Side-chain swaps in a minibinder against glucan endo-1,3-beta-glucosidase GV

The target is glucan endo-1,3-beta-glucosidase GV from Liliopsida.

Target sequence: MGAVHGVCYGMVGDNLPSRSDVVQLYKSRNIHAMRIYNPDQEALTALRGSGIFLILDVGGVDEVRRLGRDPSYAAGWVRSNVQAYYPDVLIRYIAVGNEVPAGDTGIILLAMQNVHNALASANLSSSIKVSTAVRFDVITNSFPPSSGVFRDPSGLVPIARFLDSTGAPFLANVYPYFAYRDDRGQNIRLNYATLQPGTTVRDNGNGLTYTSLFDAMVDSIYAALEKAGTPNVRVVVSESGWPSAGGFGASVENARNYNQGLIDHIRSGTPKRPGAIETYIFAMFNENRKPGDEVERNFGLFFPNKQPVYPTTFPN

Starting binder: MKKRNRRDNLLTPEEAKKILKDYIEIFKDLVENGKKEKDPKKKKQYFNSAKLLLQVMIDLVEFYF

The predicted pose of the binder on its target:
């Protein structure tokens, strides 16, 4: 049985523990799945025999373009980064790009096909699925959830069809925090945004009732997938989190409520899709070199010294 | 993360035109590499990628033009 909950291992920091220490922290905290953002050799070596499932991103857009343009390059990539480690490293998904802009969706599709074909040639394509991790803004009209559609179907519908045909999940980065922050707390109640009780919202278009913004956002993705003709594509939440400091709505209390609420909630799924939803919390550590707004450096469950920012409990 | 503009996931007509030109060049390279390739399996992969990209270009034209 695969893990239902994971944590993203972001590495944009100059004070983070060794890869071996990080793997041991995952194990000691009962965290059964990890996402990394490139084929870091030290991390892959440390993951051997660990029992931790892995989403392995290929890296940046330049790598995605190389994979898309050249099937032989993709075969080499799979040999070096997958065959050299699997099954000692439990690679579950390969993410071909993370939040890549619309102009590169055609190249993403070619790269996904080439990586999938290379896995098939190695007899691994039934075990290791190929996808791409999208920013939530690929969905437009996300309120109410039933109104959700792909903003650019020329890019996303072919991707969704690929995922359907190969049995791969749709990987989505879903952040109620940013929706709440952008709303400035005016229309979105904090308890709805942080997976806490007290607010219900009815979607008259599908007749369902929502008790969290997380569920509403995920079900807007399912609405888009249904309208694209791919209702059976499963959503995996490849990032979700809440910052403990650095901006509006960011606090230790809110971050703990969201992330513990998420850990407790994902076994139940959403109103459109009951049952467990595979989810990766962003992120394992505060990342002191991450660019952008101050909140971006405060997403960690742990400080770089491996002390918790706040207590959390992952189930066995 | 700042409020994300809808343009982050839509192209302007000028951006779509530029992307189409890039895809045409990639398509030409895929066909040429397919013609040069000696391994029948890899040869088919080049041509299948070219066919997939052609459909992507059709969809791009239909949506943006």
């Amino acid at each position: 049985m695969g893990a239902v909950h994971g944590v993203c291992y972001g590495m944009v920091g100059d004070n983070l523990p060794s890869r071996s220490d990080v793997v041991q922290l995952y194990k000691s905290r009962n965290i059964h799945a990890m996402r990394i953002y490139n084929p870091d050799q030290e991390a892959l070596t440390a993951l051997r025999g660990s029992g931790i499932f892995l989403i392995l991103d290929v890296g940046g857009v330049d790598e995605v373009r190389r994979l898309g343009r050249d099937p032989s390059y993709a075969a080499g990539w799979v040999r070096s980064n997958v065959q050299a480690y699997y099954p000692d490293v439990l690679i579950r998904y390969i993410a071909v790009g993370n939040e890549v802009p619309a102009g590169d969706t055609g190249i993403i599709l070619l790269a996904m096909q080439n990586v999938h074909n290379a896995l098939a040639s190695a007899n691994l394509s039934s075990s290791i699925k190929v996808s791409t991790a999208v920013r939530f803004d690929v969905i437009t009209n996300s309120f109410p959830p039933s109104s959700g559609v792909f903003r650019d179907p020329s890019g996303l519908v072919p991707i969704a069809r690929f995922l359907d045909s190969t049995g791969a999940p749709f990987l989505a980065n879903v952040y109620p925090y940013f929706a709440y922050r952008d709303d400035r707390g005016q229309n979105i109640r904090l308890n709805y945004a942080t997976l806490q009780p007290g607010t219900t919202v009815r979607d008259n278009g599908n007749g369902l009732t929502y008790t969290s913004l997380f569920d509403a956002m995920v079900d807007s993705i399912y609405a888009a997938l249904e309208k694209a003709g791919t209702p059976n594509v499963r959503v995996v939440v490849s990032e979700s989190g809440w910052p403990s400091a650095g901006g509006f709505g960011a606090s230790v209390e809110n971050a703990r409520n969201y992330n513990q609420g998420l850990i407790d909630h994902i076994r139940s799924g959403t109103p459109k899709r009951p049952g467990a939803i595979e989810t990766y919390i962003f992120a394992m550590f505060n990342e002191n070199r991450k660019p952008g707004d101050e909140v971006e450096r405060n997403f960690g469950l742990f400080f770089p010294n491996k002390q918790p920012v706040y207590p959390t409990t992952f189930p066995n | 993360m700042k409020k994300r503009n809808r343009r982050d996931n839509l192209l302007t007509p000028e951006e779509a035109k530029k992307i189409l030109k890039d895809y045409i060049e990639i398509f030409k390279d895929l066909v040429e590499n397919g013609k040069k390739e000696k391994d029948p399996k890899k040869k088919k992969q080049y041509f299948n990628s070219a066919k997939l990209l052609l459909q992507v270009m059709i969809d791009l034209v239909e949506f943006y033009f």

All structures and outcomes here are computed predictions, and none has been checked by experiment.

1. Problem: The reference, meaning the best design so far, is initially the starting binder. Its loop residue Lys2 grazes target Arg181. Would K2M change predicted binding? Solution: No, essentially not, so the reference stays. Met2 finds no lasting partner, and binder Tyr23 loses its hydrogen bond to the backbone of target Gly103. Position 2 probably contributes little with either side chain.

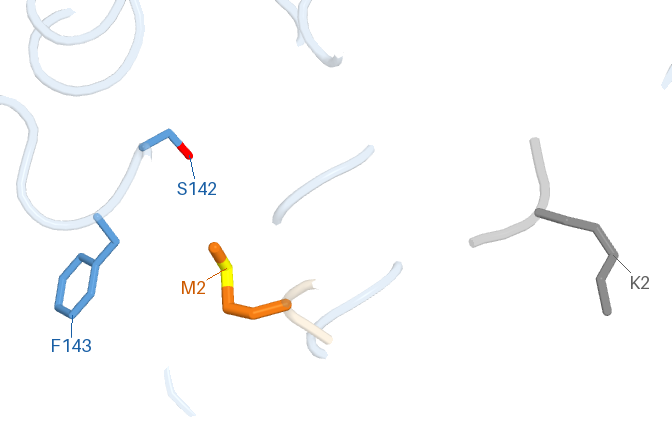
K2M near target Ser142 and Phe143, with the old binder laid onto the new pose, the old side chain gray, the new one orange and target residues blue. In every panel, a dashed line is a polar contact in that particular model; a bond that most other predictions lack is treated as absent in the text.

2. Problem: Tyr64, in binder helix 2, lies against target Asp152 and hydrogen-bonds to it. Can you tell whether Y64R binds better or worse than the reference? Solution: Worse, by prediction, and the swap is dropped. Arg64 forms a salt bridge with Asp152, and binder Asp22 forms one with target Arg65, while binder Asn9 stops packing against target Asp137. The new charge pairs apparently cannot replace the ring's combination of packing and hydrogen bonding.

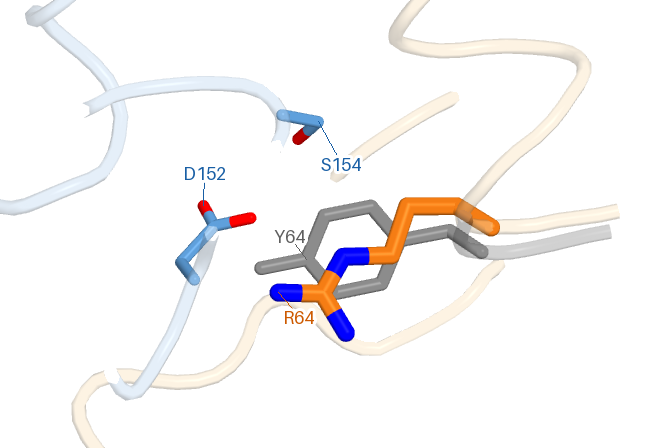
Y64R beside target Asp152 and Ser154.

3. Problem: Leu60, in binder helix 2, only brushes target Ser154. Is the L60Y variant expected to bind worse? Solution: Yes, worse, so leucine stays. Tyr60 makes equally little contact with Ser154, and the salt bridge from binder Asp29 to target Arg69 disappears. The larger ring may disturb how the helices sit while adding nothing to the interface.

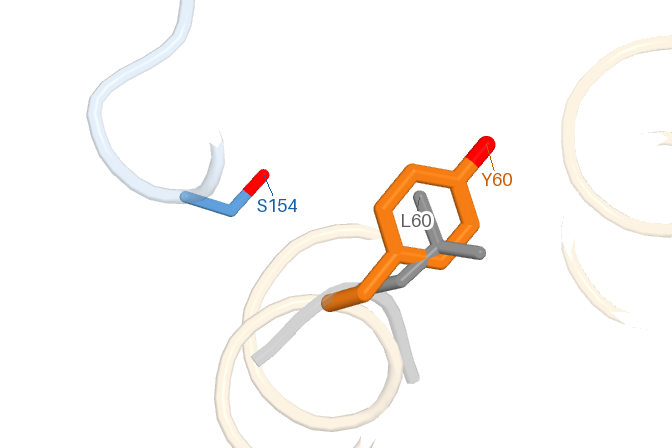
L60Y beside target Ser154.

4. Problem: Phe63, in binder helix 2, rests on target Asp152, Pro153 and Ser154. Would F63V bind any differently from the reference? Solution: Yes, it is predicted to bind more weakly and is set aside. Val63 reaches only Ser154. Valine is still hydrophobic, but seems too short to cover the proline and its neighbours.

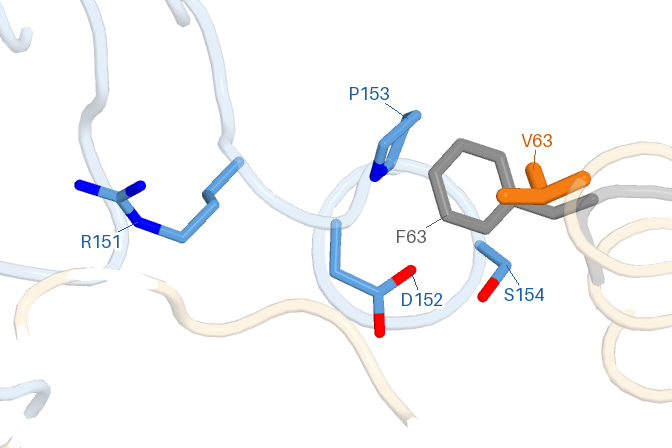
F63V with target Arg151, Asp152, Pro153 and Ser154.

5. Problem: The binder's loop residue Leu10 lies against target Arg151 and Asp152. Does L10A leave predicted binding better or worse than the reference's? Solution: Better, and this variant becomes the reference. Ala10 keeps only the Asp152 contact. The binder shifts, losing packing between its Asn9 and target Asp137 and between its Phe63 and target Ser154. A smaller side chain may let the loop settle more comfortably, though the contacts alone do not explain the gain.

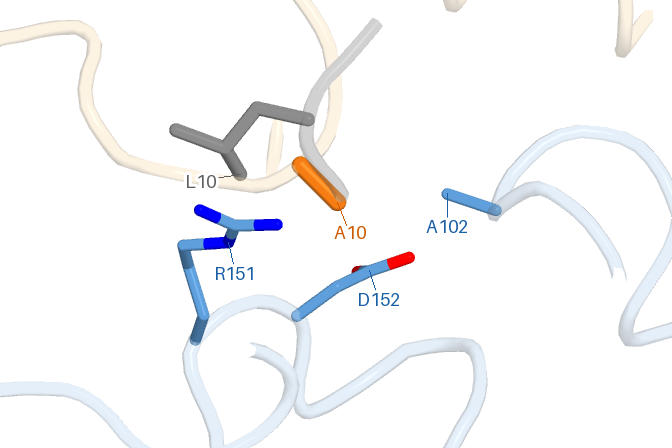
L10A with target Ala102, Arg151 and Asp152.

6. Problem: Gln45, in binder helix 2, sits against target Pro71. Is the Q45D variant going to bind worse? Solution: No, modelled binding is about equal, and the reference is unchanged. Asp45 still meets Pro71, while a shift brings binder Leu11 onto target Ala102 and binder Phe63 onto target Ser154. The shorter, charged side chain seems sufficient to preserve the proline contact.

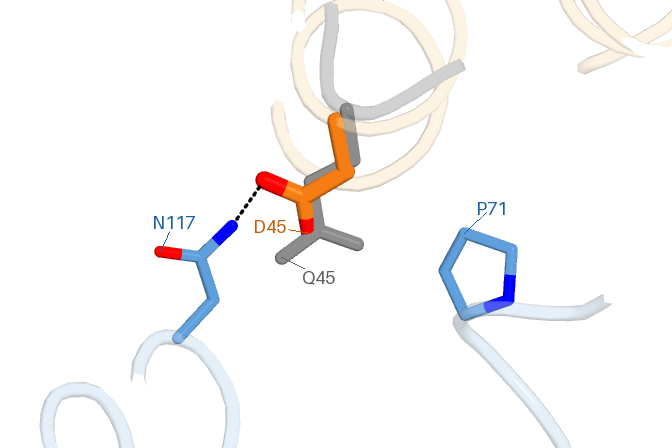
Q45D with target Pro71 and Asn117.

7. Problem: In the reference, the binder's loop residue Asn9 just skims target Arg151. Would N9W alter binding? Solution: Yes, computed binding is weaker, so asparagine stays. Trp9 spreads across target Ala102, Thr105, Asp137, Val138 and Leu156. The binder moves, and its Leu11 also meets Ala102. Making room for the bulky ring may pull the binder into a less favorable position, despite the added contacts.

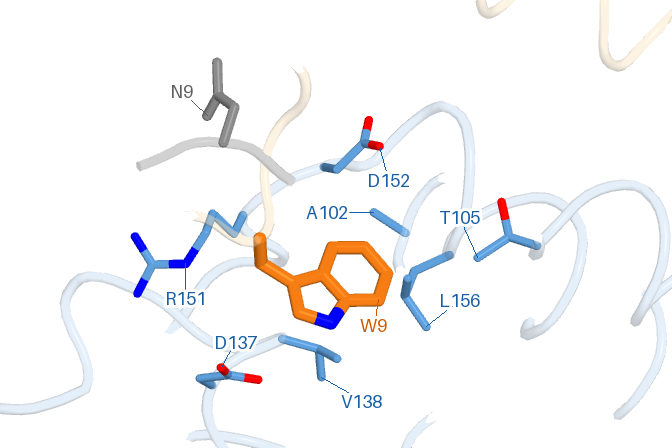
N9W with target Ala102, Thr105, Asp137, Val138 and Leu156, the old binder overlaid on the new pose.

8. Problem: Arg4, in the binder's opening loop, has no stable partner on the target. Can you tell whether R4I improves or worsens predicted binding? Solution: It worsens it, and arginine is retained. Ile4 finds no partner either. The binder repositions, its Lys42 gaining a hydrogen bond to target Ser72 and its Ala10 leaving target Asp152. No direct contact explains the decline, but a presumably exposed position may suit a charged residue better than a hydrophobic one.

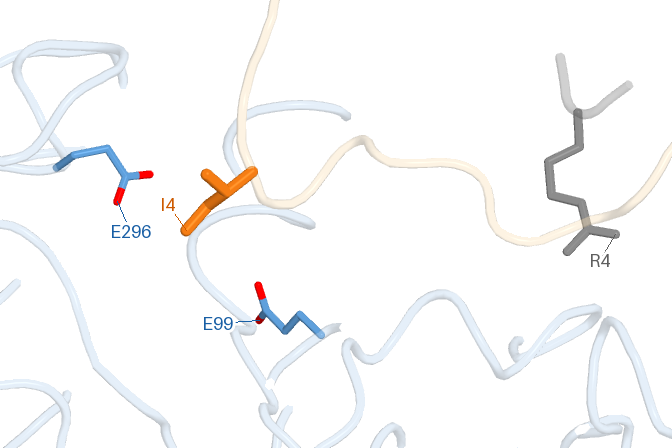
R4I with target Glu99 and Glu296, the old binder overlaid on the new pose.

9. Problem: Tyr23, in binder helix 1, hydrogen-bonds to the backbone of target Gly103 and Gly106 and lies against Gly106. Is the Y23T variant expected to bind worse? Solution: Yes, far worse, and it is discarded. Thr23 makes no lasting contact. Binder Ala10 leaves target Asp152 and binder Asp29 loses its salt bridge to target Arg69, although binder Asp59 gains one to target Arg161. Glycines leave a helix's backbone accessible to a ring, and threonine probably lacks the reach to use that opening.

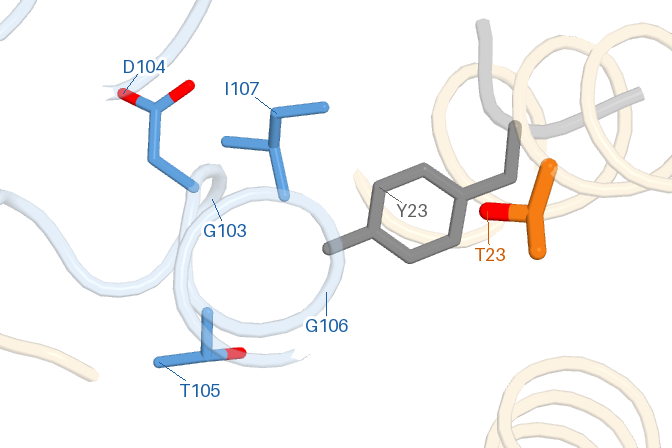
Y23T with the target stretch from Gly103 to Ile107.

10. Problem: Phe63, in binder helix 2, now rests only on target Pro153. Would F63I bind differently from the reference? Solution: No, predicted binding is essentially the same, and phenylalanine stays. Ile63 touches target Pro153 and Ser154, while a shift takes binder Ala10 off target Asp152. Unlike valine, isoleucine reaches the proline, which may explain why it is tolerated, though the two swaps start from different references.

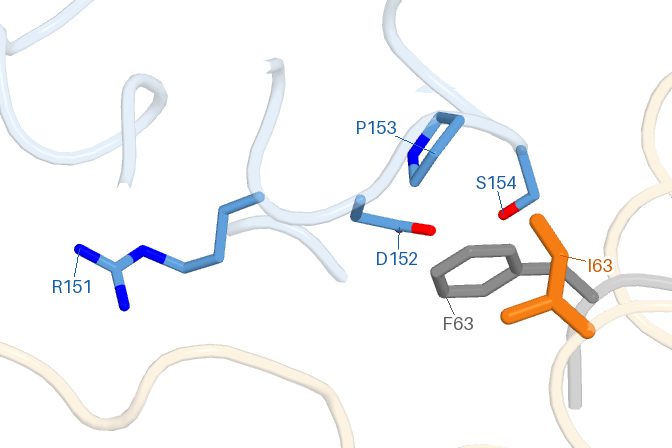
F63I with target Arg151, Asp152, Pro153 and Ser154.

11. Problem: Val56, in binder helix 2, nestles against target Pro158. Does V56Y leave binding better or worse than the reference's? Solution: Far worse, by prediction, so valine stays. The variant cannot be placed reliably on the target, leaving its contacts unknown. A plausible reading is that tyrosine is too large for the space valine fills.

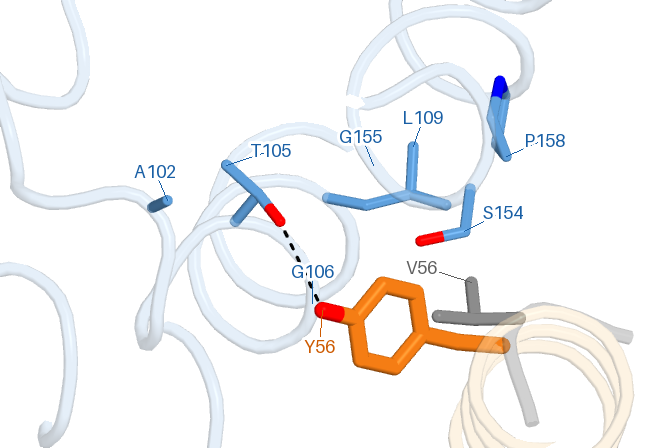
V56Y with target Thr105, Gly106, Leu109, Ser154 and Pro158.

12. Problem: Gln45, in binder helix 2, still leans on target Pro71. Is the Q45S variant going to bind worse? Solution: Yes, computed binding is much worse, and the swap is dropped. No dependable bound arrangement emerges. Since aspartate is tolerated, glutamine itself is not required. Serine may be too small to maintain the proline contact, but the size of the decline remains unexplained.

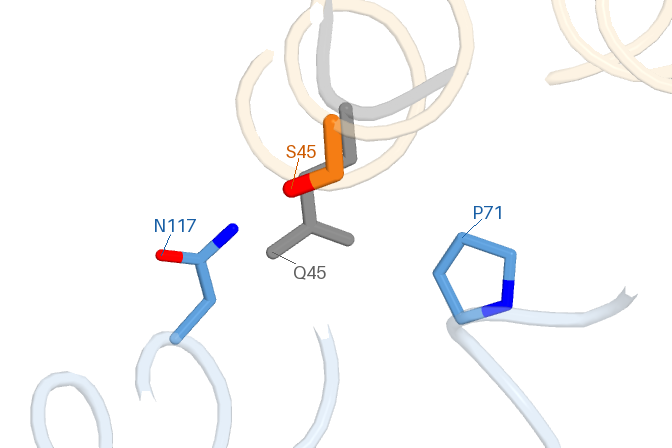
Q45S with target Pro71 and Asn117.

13. Problem: Tyr46, in binder helix 2, presses against target Pro71. Would Y46F change predicted binding? Solution: Yes, it becomes far weaker, so tyrosine stays. Phe46 keeps the proline contact, but the binder shifts and its Ala10 leaves target Asp152. The missing hydroxyl may matter because Tyr46 hydrogen-bonds to target Asp70 in the starting design. That bond is not seen in the current reference, so this explanation is tentative.

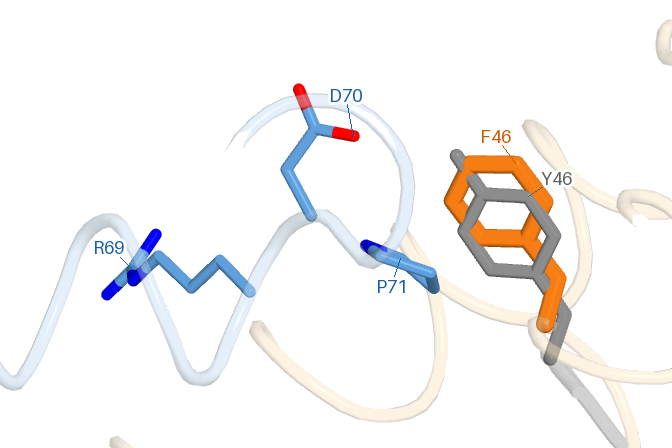
Y46F with target Arg69, Asp70 and Pro71.

14. Problem: Ile19, in binder helix 1, touches target Gly103. Can you tell whether I19T binds better or worse than the reference? Solution: Better, as modelled, and the swap joins L10A in the new reference. Thr19 keeps the Gly103 contact, and a shift brings binder Leu11 against target Ala102. The smaller, more polar side chain may sit more easily beside the target's exposed backbone.

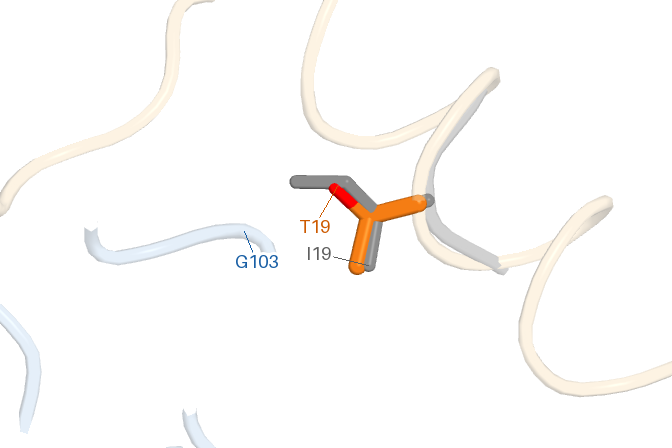
I19T beside target Gly103.

15. Problem: Lys42, in binder helix 2, hydrogen-bonds to target Ser72. Is the K42L variant expected to bind worse? Solution: No, better, and it becomes the reference. Leu42 gives up the hydrogen bond but fits against target Pro71 and Ser72, while binder Phe63 regains contact with target Asp152. Covering the nonpolar proline ring is probably worth more than a surface hydrogen bond from a flexible lysine.

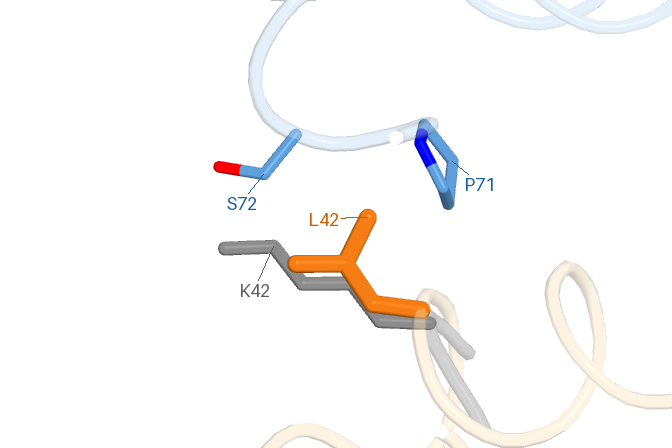
K42L with target Pro71 and Ser72.

The best design overall carries L10A, I19T and K42L. It is predicted to bind far better than the starting binder, and its interface is modelled with confidence.

Final binder: MKKRNRRDNALTPEEAKKTLKDYIEIFKDLVENGKKEKDPKLKKQYFNSAKLLLQVMIDLVEFYF

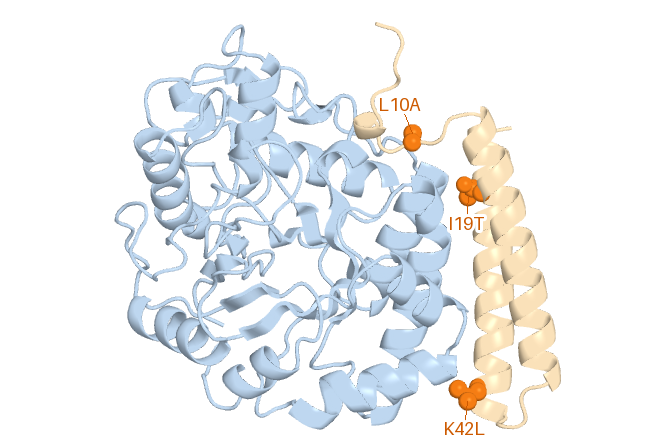
The whole final complex, with the target pale blue, the binder pale orange and the side chains that differ from the start shown as orange spheres.

Against this target, the predictions favor a tyrosine at binder position 23, reaching the backbone of target Gly103 and Gly106, with a small threonine nearby at 19. Around target Pro71 they favor binder Leu42, glutamine or aspartate at 45, and Tyr46, which hydrogen-bonds to target Asp70 in the final complex. Along the target stretch from Arg151 to Pro158, they favor a small Ala10, a compact Val56, phenylalanine or isoleucine at 63, and Tyr64 on the binder.

Other modelled contacts remain unprobed by swaps. Binder Leu52 and Leu53 cover the hydrophobic patch at target Leu109 and Leu110. Binder Ile26 and Leu30 lie against target Arg69, which forms a salt bridge with binder Asp29.

The predictions most strongly disfavor threonine at binder position 23, serine at 45, loss of the hydroxyl at 46 and a bulky tyrosine at 56. They also argue against large rings at 9 and 60, isoleucine at 4, valine at 63 and arginine at 64, even where such a swap adds packing or a salt bridge.